The target is a cupin from Actinomycetes.

Target sequence: MSTGSHGDVQLENEHFRVTQWTIEPGGVIPMHRHDFEYVVIPLVTDIMHVRNADGTEIEAALQTGVSYTRPAGSEHEVSNPHSSANIVFVEVEKLA

Starting nanobody: QVQLVESGGGSVQAGGSLRLSCAASGNTSNIKNRGWFRQGPGKEREGVASIDKRGIFFYYTDSVKGRFTISQDNAKNTIYLQMNSLKPEDTAMYFCAGEDDSDEVVYGPEDFDYWGRGTQVTVSS

Here is the predicted structure of the unmutated complex.
């Protein structure tokens, strides 16, 4: 079954891993846990839906080029349930 | 110390609107999330809405989605709760809360460190 999302690792060295994520309309990045602190760099302006591991649902207001950080240990599912366009963002994980 | 002061509570008939305000003062530069909580008669305090300081992440409890809107004015260190289409079950003491821990969005009362004294909202049928 397709999730309607995909990640493309753009680079990785001893300090950083950089992945571009795409979530198609109706798509989801299934529940996952981030082992590292990371930066999110939106490539679109849109609303992304987030379901946390405890079941709480929140929205993230992405703005193109306006970066934000997320802590290590975040566990969530992210999705694109309402937009007719792809949600696209880059994650930069701090490996060391 | 951080002080949080709510205002704008009152009595209104069902279907009406109220706007709550919560001004923060003191050492507010480290506050990362603020939110609104409420406690009705005989009920536990529940999260209503929260927003991170950056304005990126929002939470609303299901019973208020589409009716309530949280917003902020960081220049005034103030958050707001616009409450529309009020129902008798919205009757509660409403509290402003803040926390200064991390960039992680929080929405449970156990996750918040600073609390206002509350403002009463009463919705009559």
């Amino acid at each position: 079954m397709s999730t309607g999302s995909h990640g493309d690792v753009q680079l990785e060295n001893e300090h950083f891993r950089v992945t571009q994520w795409t979530i198609e309309p109706g798509g989801v990045i299934p529940m996952h846990r981030h082992d590292f602190e990371y930066v999110v760099i939106p490539l679109v302006t849109d609303i992304m839906h987030v379901r946390n591991a405890d079941g709480t649902e929140i929205e993230a207001a992405l703005q193109t080029g306006v970066s934000y950080t997320r802590p290590a240990g975040s566990e969530h599912e992210v999705s694109n349930p309402h937009s007719s366009a792809n949600i696209v963002f880059v994650e930069v994980e701090k490996l060391a | 110390q951080v002080q949080l002061v709510e205002s704008g509570g009152g009595s209104v008939q069902a279907g009406g609107s109220l706007r709550l305000s919560c001004a923060a003062s003191g050492n507010t530069s480290n506050i990362k999330n603020r939110g609104w909580f409420r406690q009705g008669p005989g009920k536990e305090r529940e999260g209503v809405a929260s927003i991170d300081k950056r304005g990126i992440f929002f939470y609303y409890t299901d019973s208020v989605k589409g009716r309530f809107t949280i917003s902020q004015d960081n220049a005034k260190n103030t958050i707001y709760l616009q409450m529309n289409s009020l129902k008798p079950e919205d009757t509660a003491m409403y509290f402003c809360a803040g926390e200064d821990d991390s960039d992680e969005v929080v929405y449970g009362p156990e996750d918040f460190d600073y609390w206002g004294r509350g403002t009463q909202v009463t919705v009559s049928s």

All structures and effects on binding described here are computed predictions, not laboratory measurements.

## Mutant 1: R54Y/G55I/F58V

These substitutions fall in CDR2 of the starting nanobody, the initial working design (numbering is sequential along each chain). Binder Arg54 hydrogen-bonds to the backbone of target Thr69, Gly55 grazes target Ala61, and Phe58 shares a backbone hydrogen bond with target Glu59. With R54Y/G55I/F58V, predicted binding suffers. The mutant cannot be placed reliably on the target, and no single substitution can be blamed.

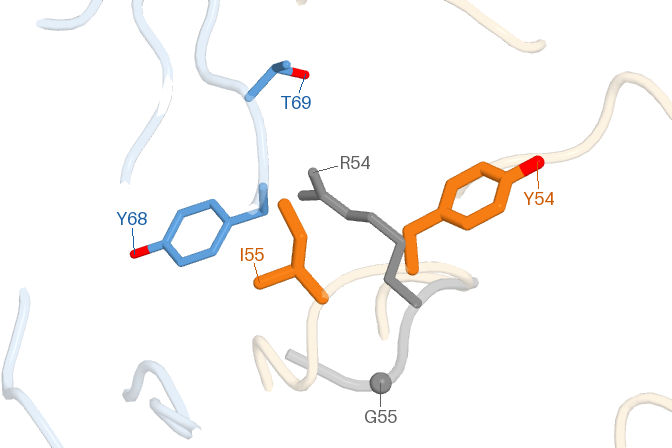
R54Y and G55I overlaid on the earlier pose near target Tyr68 and Thr69, with old side chains gray, new ones orange and target residues blue. The close-ups each come from a single predicted structure, whose polar contacts are dashed; only those that persist from model to model count as bonds in the text.

## Mutant 2: F57D/F58Y/Y107G

Binder Phe57, beside the backbone-paired Phe58, rests against target Ile58, Ala60, Tyr68 and Arg70. In CDR3, Tyr107 hydrogen-bonds to target Asp54 and lies against target Thr56. Computed against the working design, the outcome is negative for binding. No dependable complex emerges, plausibly because two contacting aromatic rings disappear together.

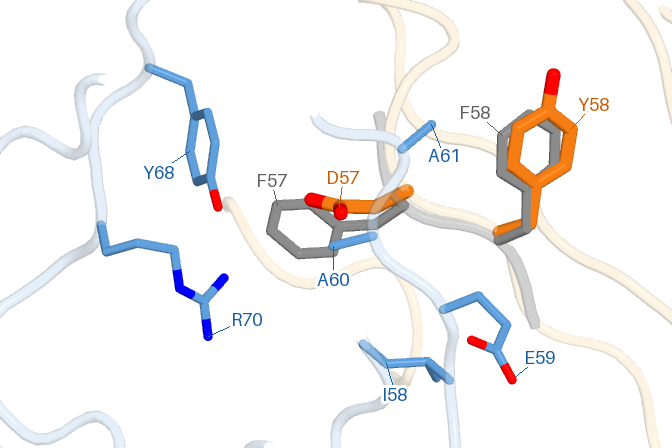
F57D and F58Y overlaid on the earlier pose, with target Ile58 to Ala61, Tyr68 and Arg70.

## Mutant 3: F57V/F58R/D103L

The binder's packing residue Phe57 and backbone-paired Phe58 change along with CDR3 Asp103, which brushes target Arg70. The combination is worth a look because it is predicted to impair binding. Its placement is uncertain, but valine probably covers less of the target than the Phe57 ring.

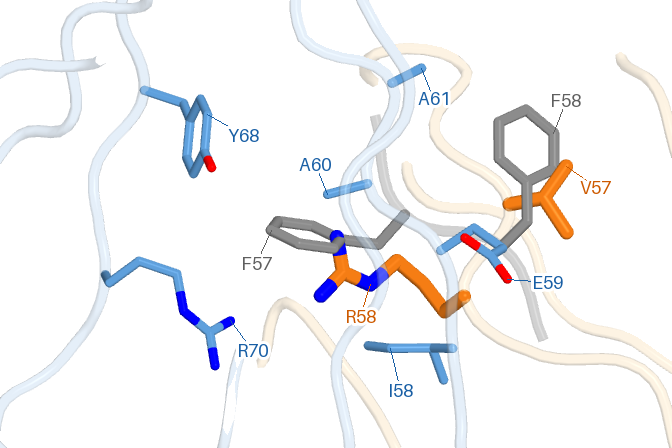
F57V and F58R overlaid on the earlier pose, with target Ile58 to Ala61, Tyr68 and Arg70.

## Mutant 4: R54W/I56L/Y59L

Binder Ile56 pairs its backbone with target Ala61 and leans on target Tyr68. Binder Tyr59 meets target Thr56 and Ile58, while Arg54 bonds to target Thr69. Put simply, the mutant is expected to stick less tightly. No reliable arrangement is found, which suggests that hydrophobic character alone is insufficient in CDR2.

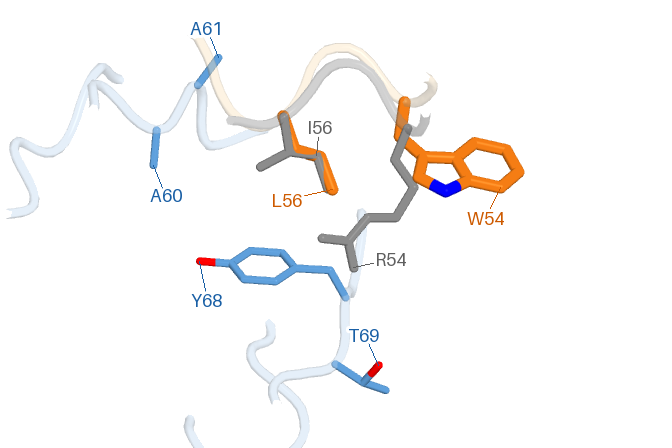
I56L and R54W with target Ala60, Ala61, Tyr68 and Thr69.

## Mutant 5: D101Y

Asp101, in CDR3, has no consistent contact with the target. In the prediction, the D101Y mutant performs on par with the working design and is not kept. The tyrosine also finds no steady partner, which probably explains the indifference.

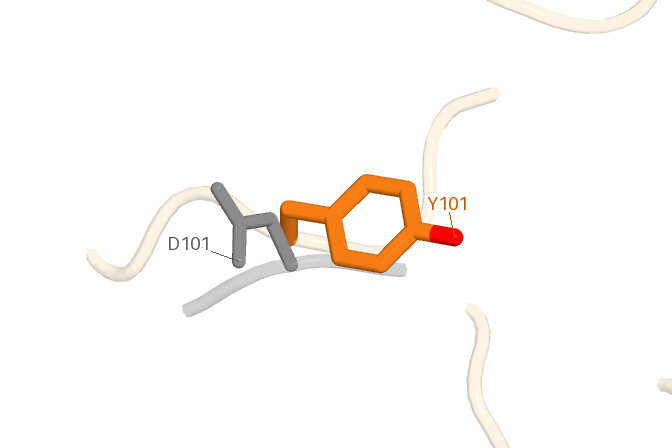
D101Y, with no target residue near enough to draw.

## Mutant 6: F58W

Binder Phe58 bonds to target Glu59 through its backbone, an interaction tryptophan could in principle preserve. With F58W alone, modelled binding suffers. The binding geometry becomes uncertain, so the side chain appears to matter too, with the larger indole perhaps fitting poorly beside the target strand.

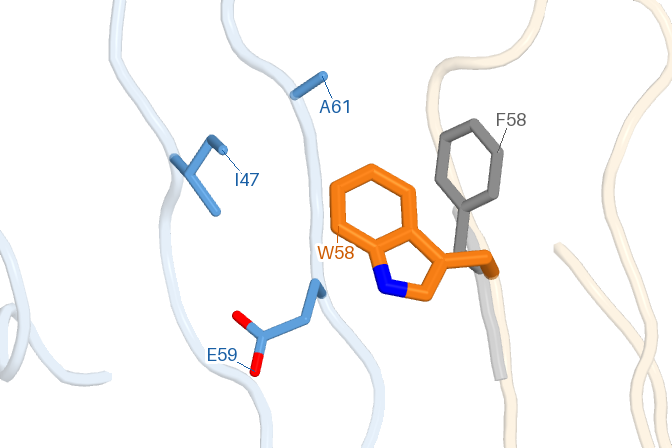
F58W with target Ile47, Glu59 and Ala61.

## Mutant 7: R54W/I56V/F58M

The replaced binder residues hydrogen-bond to the target backbone at Thr69, Ala61 and Glu59, respectively. Compared with the working design, the computed result is unfavorable for binding. No trustworthy contacts can be assigned, although the new side chains may support the backbone pairing less well.

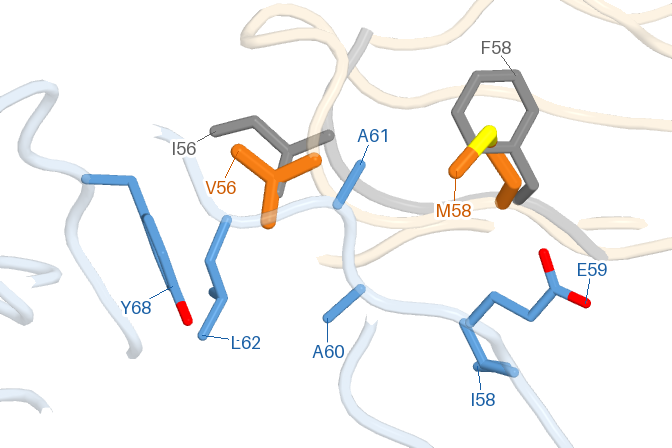
I56V and F58M with target Ile58 to Leu62 and Tyr68.

## Mutant 8: F57L

Binder Phe57 spans target Ile58 and Ala60 on one strand and Tyr68 and Arg70 on another. F57L merits attention because this conservative substitution alone impairs predicted binding. The mutant has no well-defined position, suggesting that this patch needs the breadth of a flat aromatic ring.

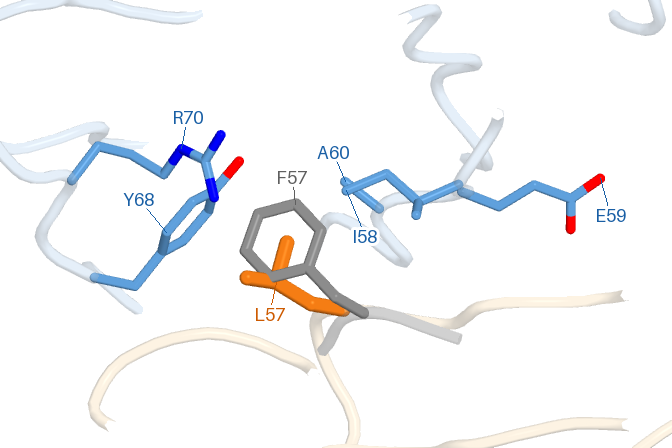
F57L with target Ile58 to Ala60, Tyr68 and Arg70.

## Mutant 9: R54Y

This substitution isolates binder Arg54, the partner of the target's Thr69 backbone. Put simply, R54Y is predicted to loosen the nanobody's hold. The complex is unresolved, but tyrosine may lack the flexible reach with which arginine donates hydrogen bonds. The starting sequence remains the working design.

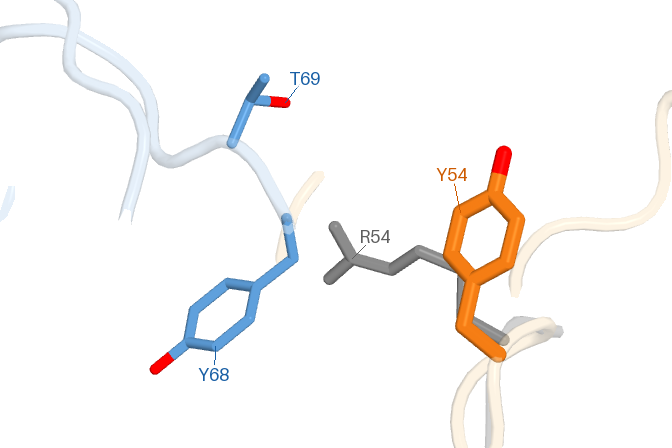
R54Y with target Tyr68 and Thr69.

## Mutant 10: E104D/D111E

Both CDR3 substitutions preserve charge. Binder Glu104 only skims target Arg70, and binder Asp111 has no steady partner. Against the target, the mutant is predicted to perform better, and it becomes the working design.

Asp104 forms a salt bridge with target Arg70, while Glu111 stays unengaged and binder Arg54 loses its bond to target Thr69. The shorter side chain at 104 plausibly positions its carboxylate better, although neither substitution is tested alone.

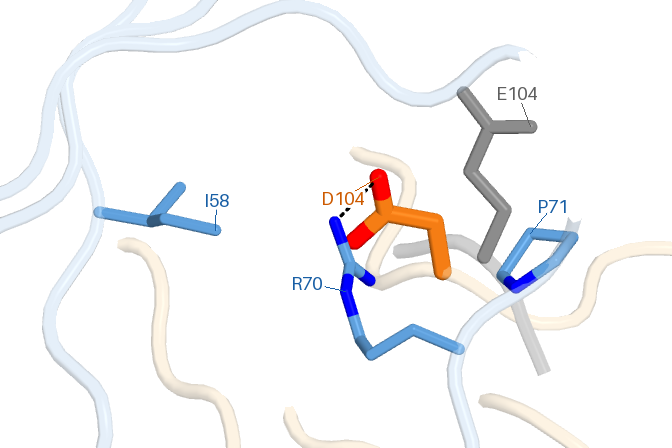
E104D with target Ile58, Arg70 and Pro71.

## Mutant 11: G108R

Gly108, in CDR3, makes no lasting target contact. With G108R, predicted binding improves, and the substitution is carried forward. Arg108 forms a salt bridge with target Asp54, so the gain probably comes from a long, positive side chain reaching an acidic loop residue that glycine leaves unused.

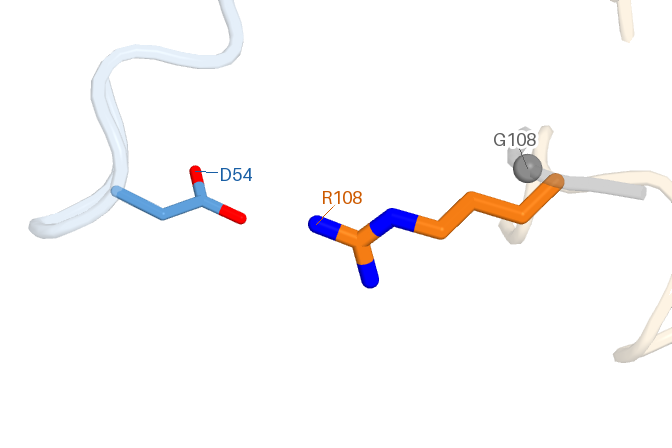
G108R with target Asp54.

## Mutant 12: R54W/F57V

In the working design, binder Arg54 now bonds to the backbone of target Ser67, and Phe57 covers target Ala60, Tyr68 and Arg70. Computed against that design, the outcome is strongly negative for binding. No convincing complex forms, suggesting that the CDR3 salt bridges cannot compensate for disrupting CDR2.

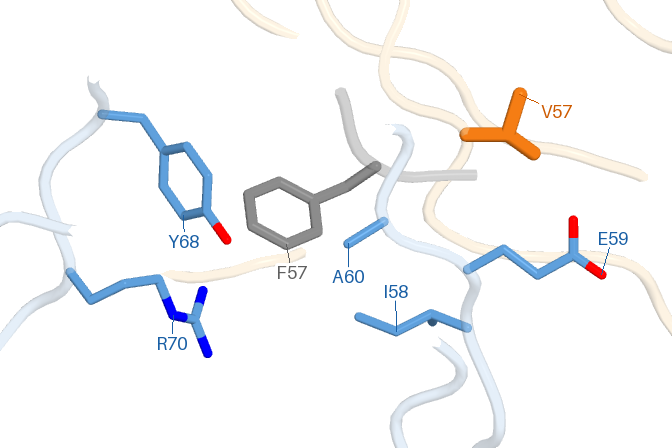
F57V overlaid on the earlier pose, with target Ile58 to Ala60, Tyr68 and Arg70.

## Mutant 13: I56W/D104Q/R108H

Binder Ile56 contacts target Ala61 and Tyr68, while binder Asp104 and Arg108 form salt bridges with target Arg70 and Asp54. The mutant is instructive because it severely impairs predicted binding. Its orientation is unreliable. Glutamine and mostly neutral histidine would forfeit both charge pairs, and tryptophan may crowd the paired backbones, but these effects cannot be separated.

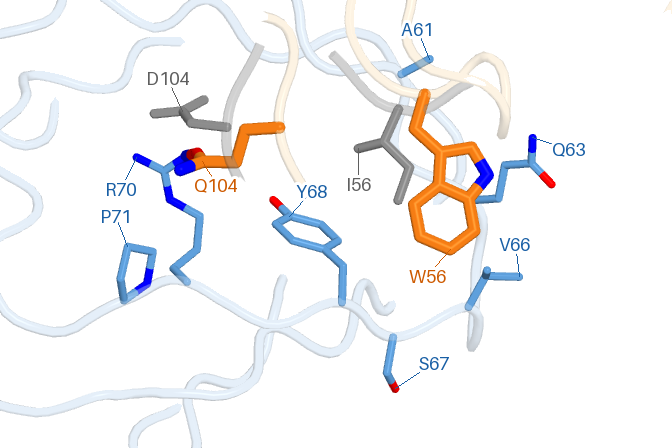
I56W and D104Q with target residues including Ala61, Tyr68 and Arg70.

## Mutant 14: F57L/D104Y

Both binder residues engage target Arg70, Phe57 by packing and Asp104 by charge. In plain terms, the mutant is expected to stick far less tightly. It cannot be positioned with confidence, and losing the salt bridge may compound the cost already seen for F57L.

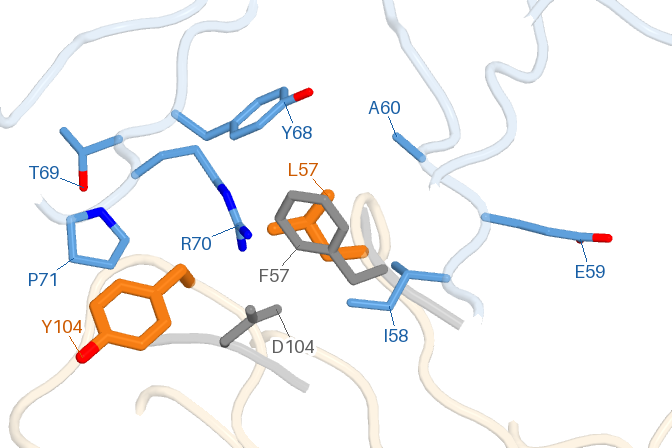
F57L and D104Y with target Ile58 to Ala60 and Tyr68 to Pro71.

## Mutant 15: R34M/P109E

Neither Arg34 in CDR1 nor Pro109 in CDR3 touches the target consistently. In the model, this mutant outperforms the working design and replaces it. The new residues also lack steady contacts, although binder Phe57 regains its packing against target Ile58. The benefit may be indirect, perhaps through loop shape.

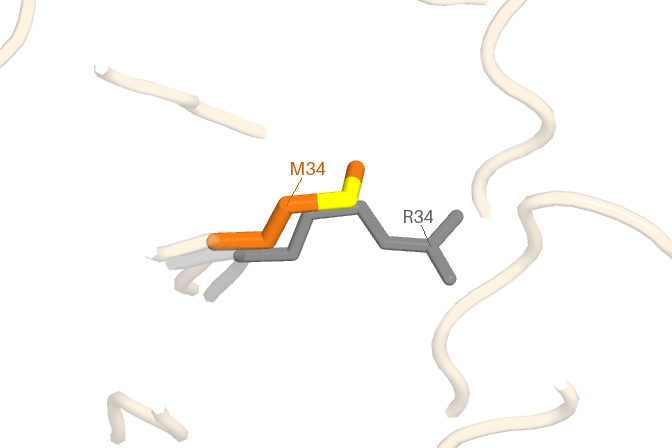
R34M, with no target residue near enough to draw.

## Mutant 16: N33V/S102R/V106G

Asn33 in CDR1 and Ser102 and Val106 in CDR3 all lack stable target contacts. With N33V/S102R/V106G, predicted binding improves greatly, and all three substitutions are kept.

Only Arg102 reaches the target, lightly touching its Asn52, Asp54 and Thr56. Binder Phe58 gains packing against target Ile47 and Glu59. However, binder Phe57, Tyr59 and Lys65 lose their respective contacts with target Ile58, Thr56 and Glu57, the last a salt bridge, and binder Arg54 approaches the similarly charged target Arg70. Glycine may let CDR3 settle differently, but these mixed changes do not explain so large a gain.

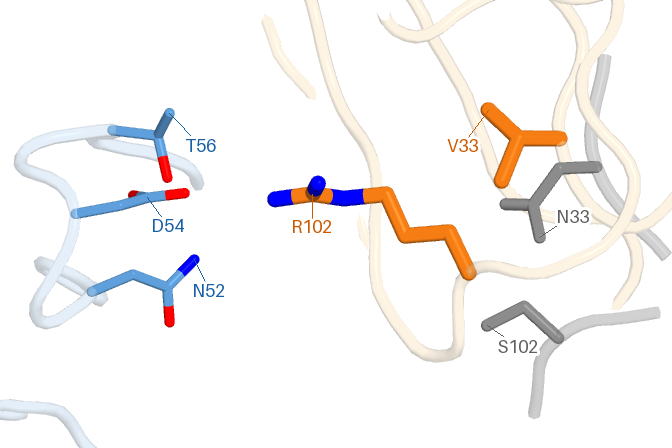
S102R and N33V with target Asn52, Asp54 and Thr56.

## The resulting design

Mutant 16 is the best design overall and is predicted to bind far better than the start. It carries N33V/R34M/S102R/E104D/V106G/G108R/P109E/D111E.

Final sequence: QVQLVESGGGSVQAGGSLRLSCAASGNTSNIKVMGWFRQGPGKEREGVASIDKRGIFFYYTDSVKGRFTISQDNAKNTIYLQMNSLKPEDTAMYFCAGEDDRDDVGYREEEFDYWGRGTQVTVSS

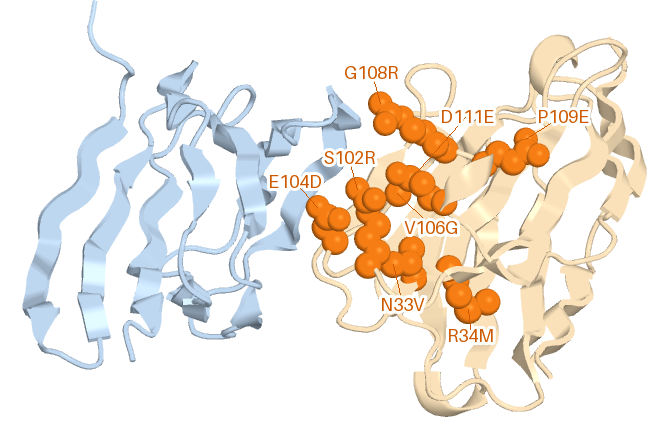
The whole final complex, with the target pale blue, the binder pale orange and side chains that differ from the start as orange spheres.

The predictions favor an unchanged CDR2, whose Ile56 and Phe58 pair backbones with target Ala61 and Glu59 while their side chains cover target Tyr68 and Ile47. Phe57 supplies a ring against target Ala60, Tyr68 and Arg70, and Arg54 again bonds to the target's Thr69 backbone. Tyrosine at binder position 54, leucine at 57 and tryptophan at 58 are each disfavored alone, whereas the case for Ile56 rests on combined substitutions.

In CDR3, the predictions favor complementary charges around a hydrophobic contact. Binder Asp103 and Asp104 both form salt bridges with target Arg70, and Asp104 also hydrogen-bonds to target Asn52. Binder Val105 and Tyr107 cover target Ile58, with Tyr107 bonding to the target's Glu57 backbone. Arginine suits binder position 108, although it ends up bonding to the backbone of target Asp54 and resting on target Thr56 instead of forming its earlier salt bridge. Binder Glu111 near target Asp54 and binder Arg54 near target Arg70 are like-charge pairings that appear tolerated.

Overall, the predictions favor preserving the CDR2 aromatics and backbone pairing, offering short acidic side chains to target Arg70 and arginine to the target's Asp54 loop, and seeking gains at loop positions with little initial contact. They disfavor shrinking binder Phe57, enlarging binder Phe58, and combinations that strip the CDR3 charge pairs.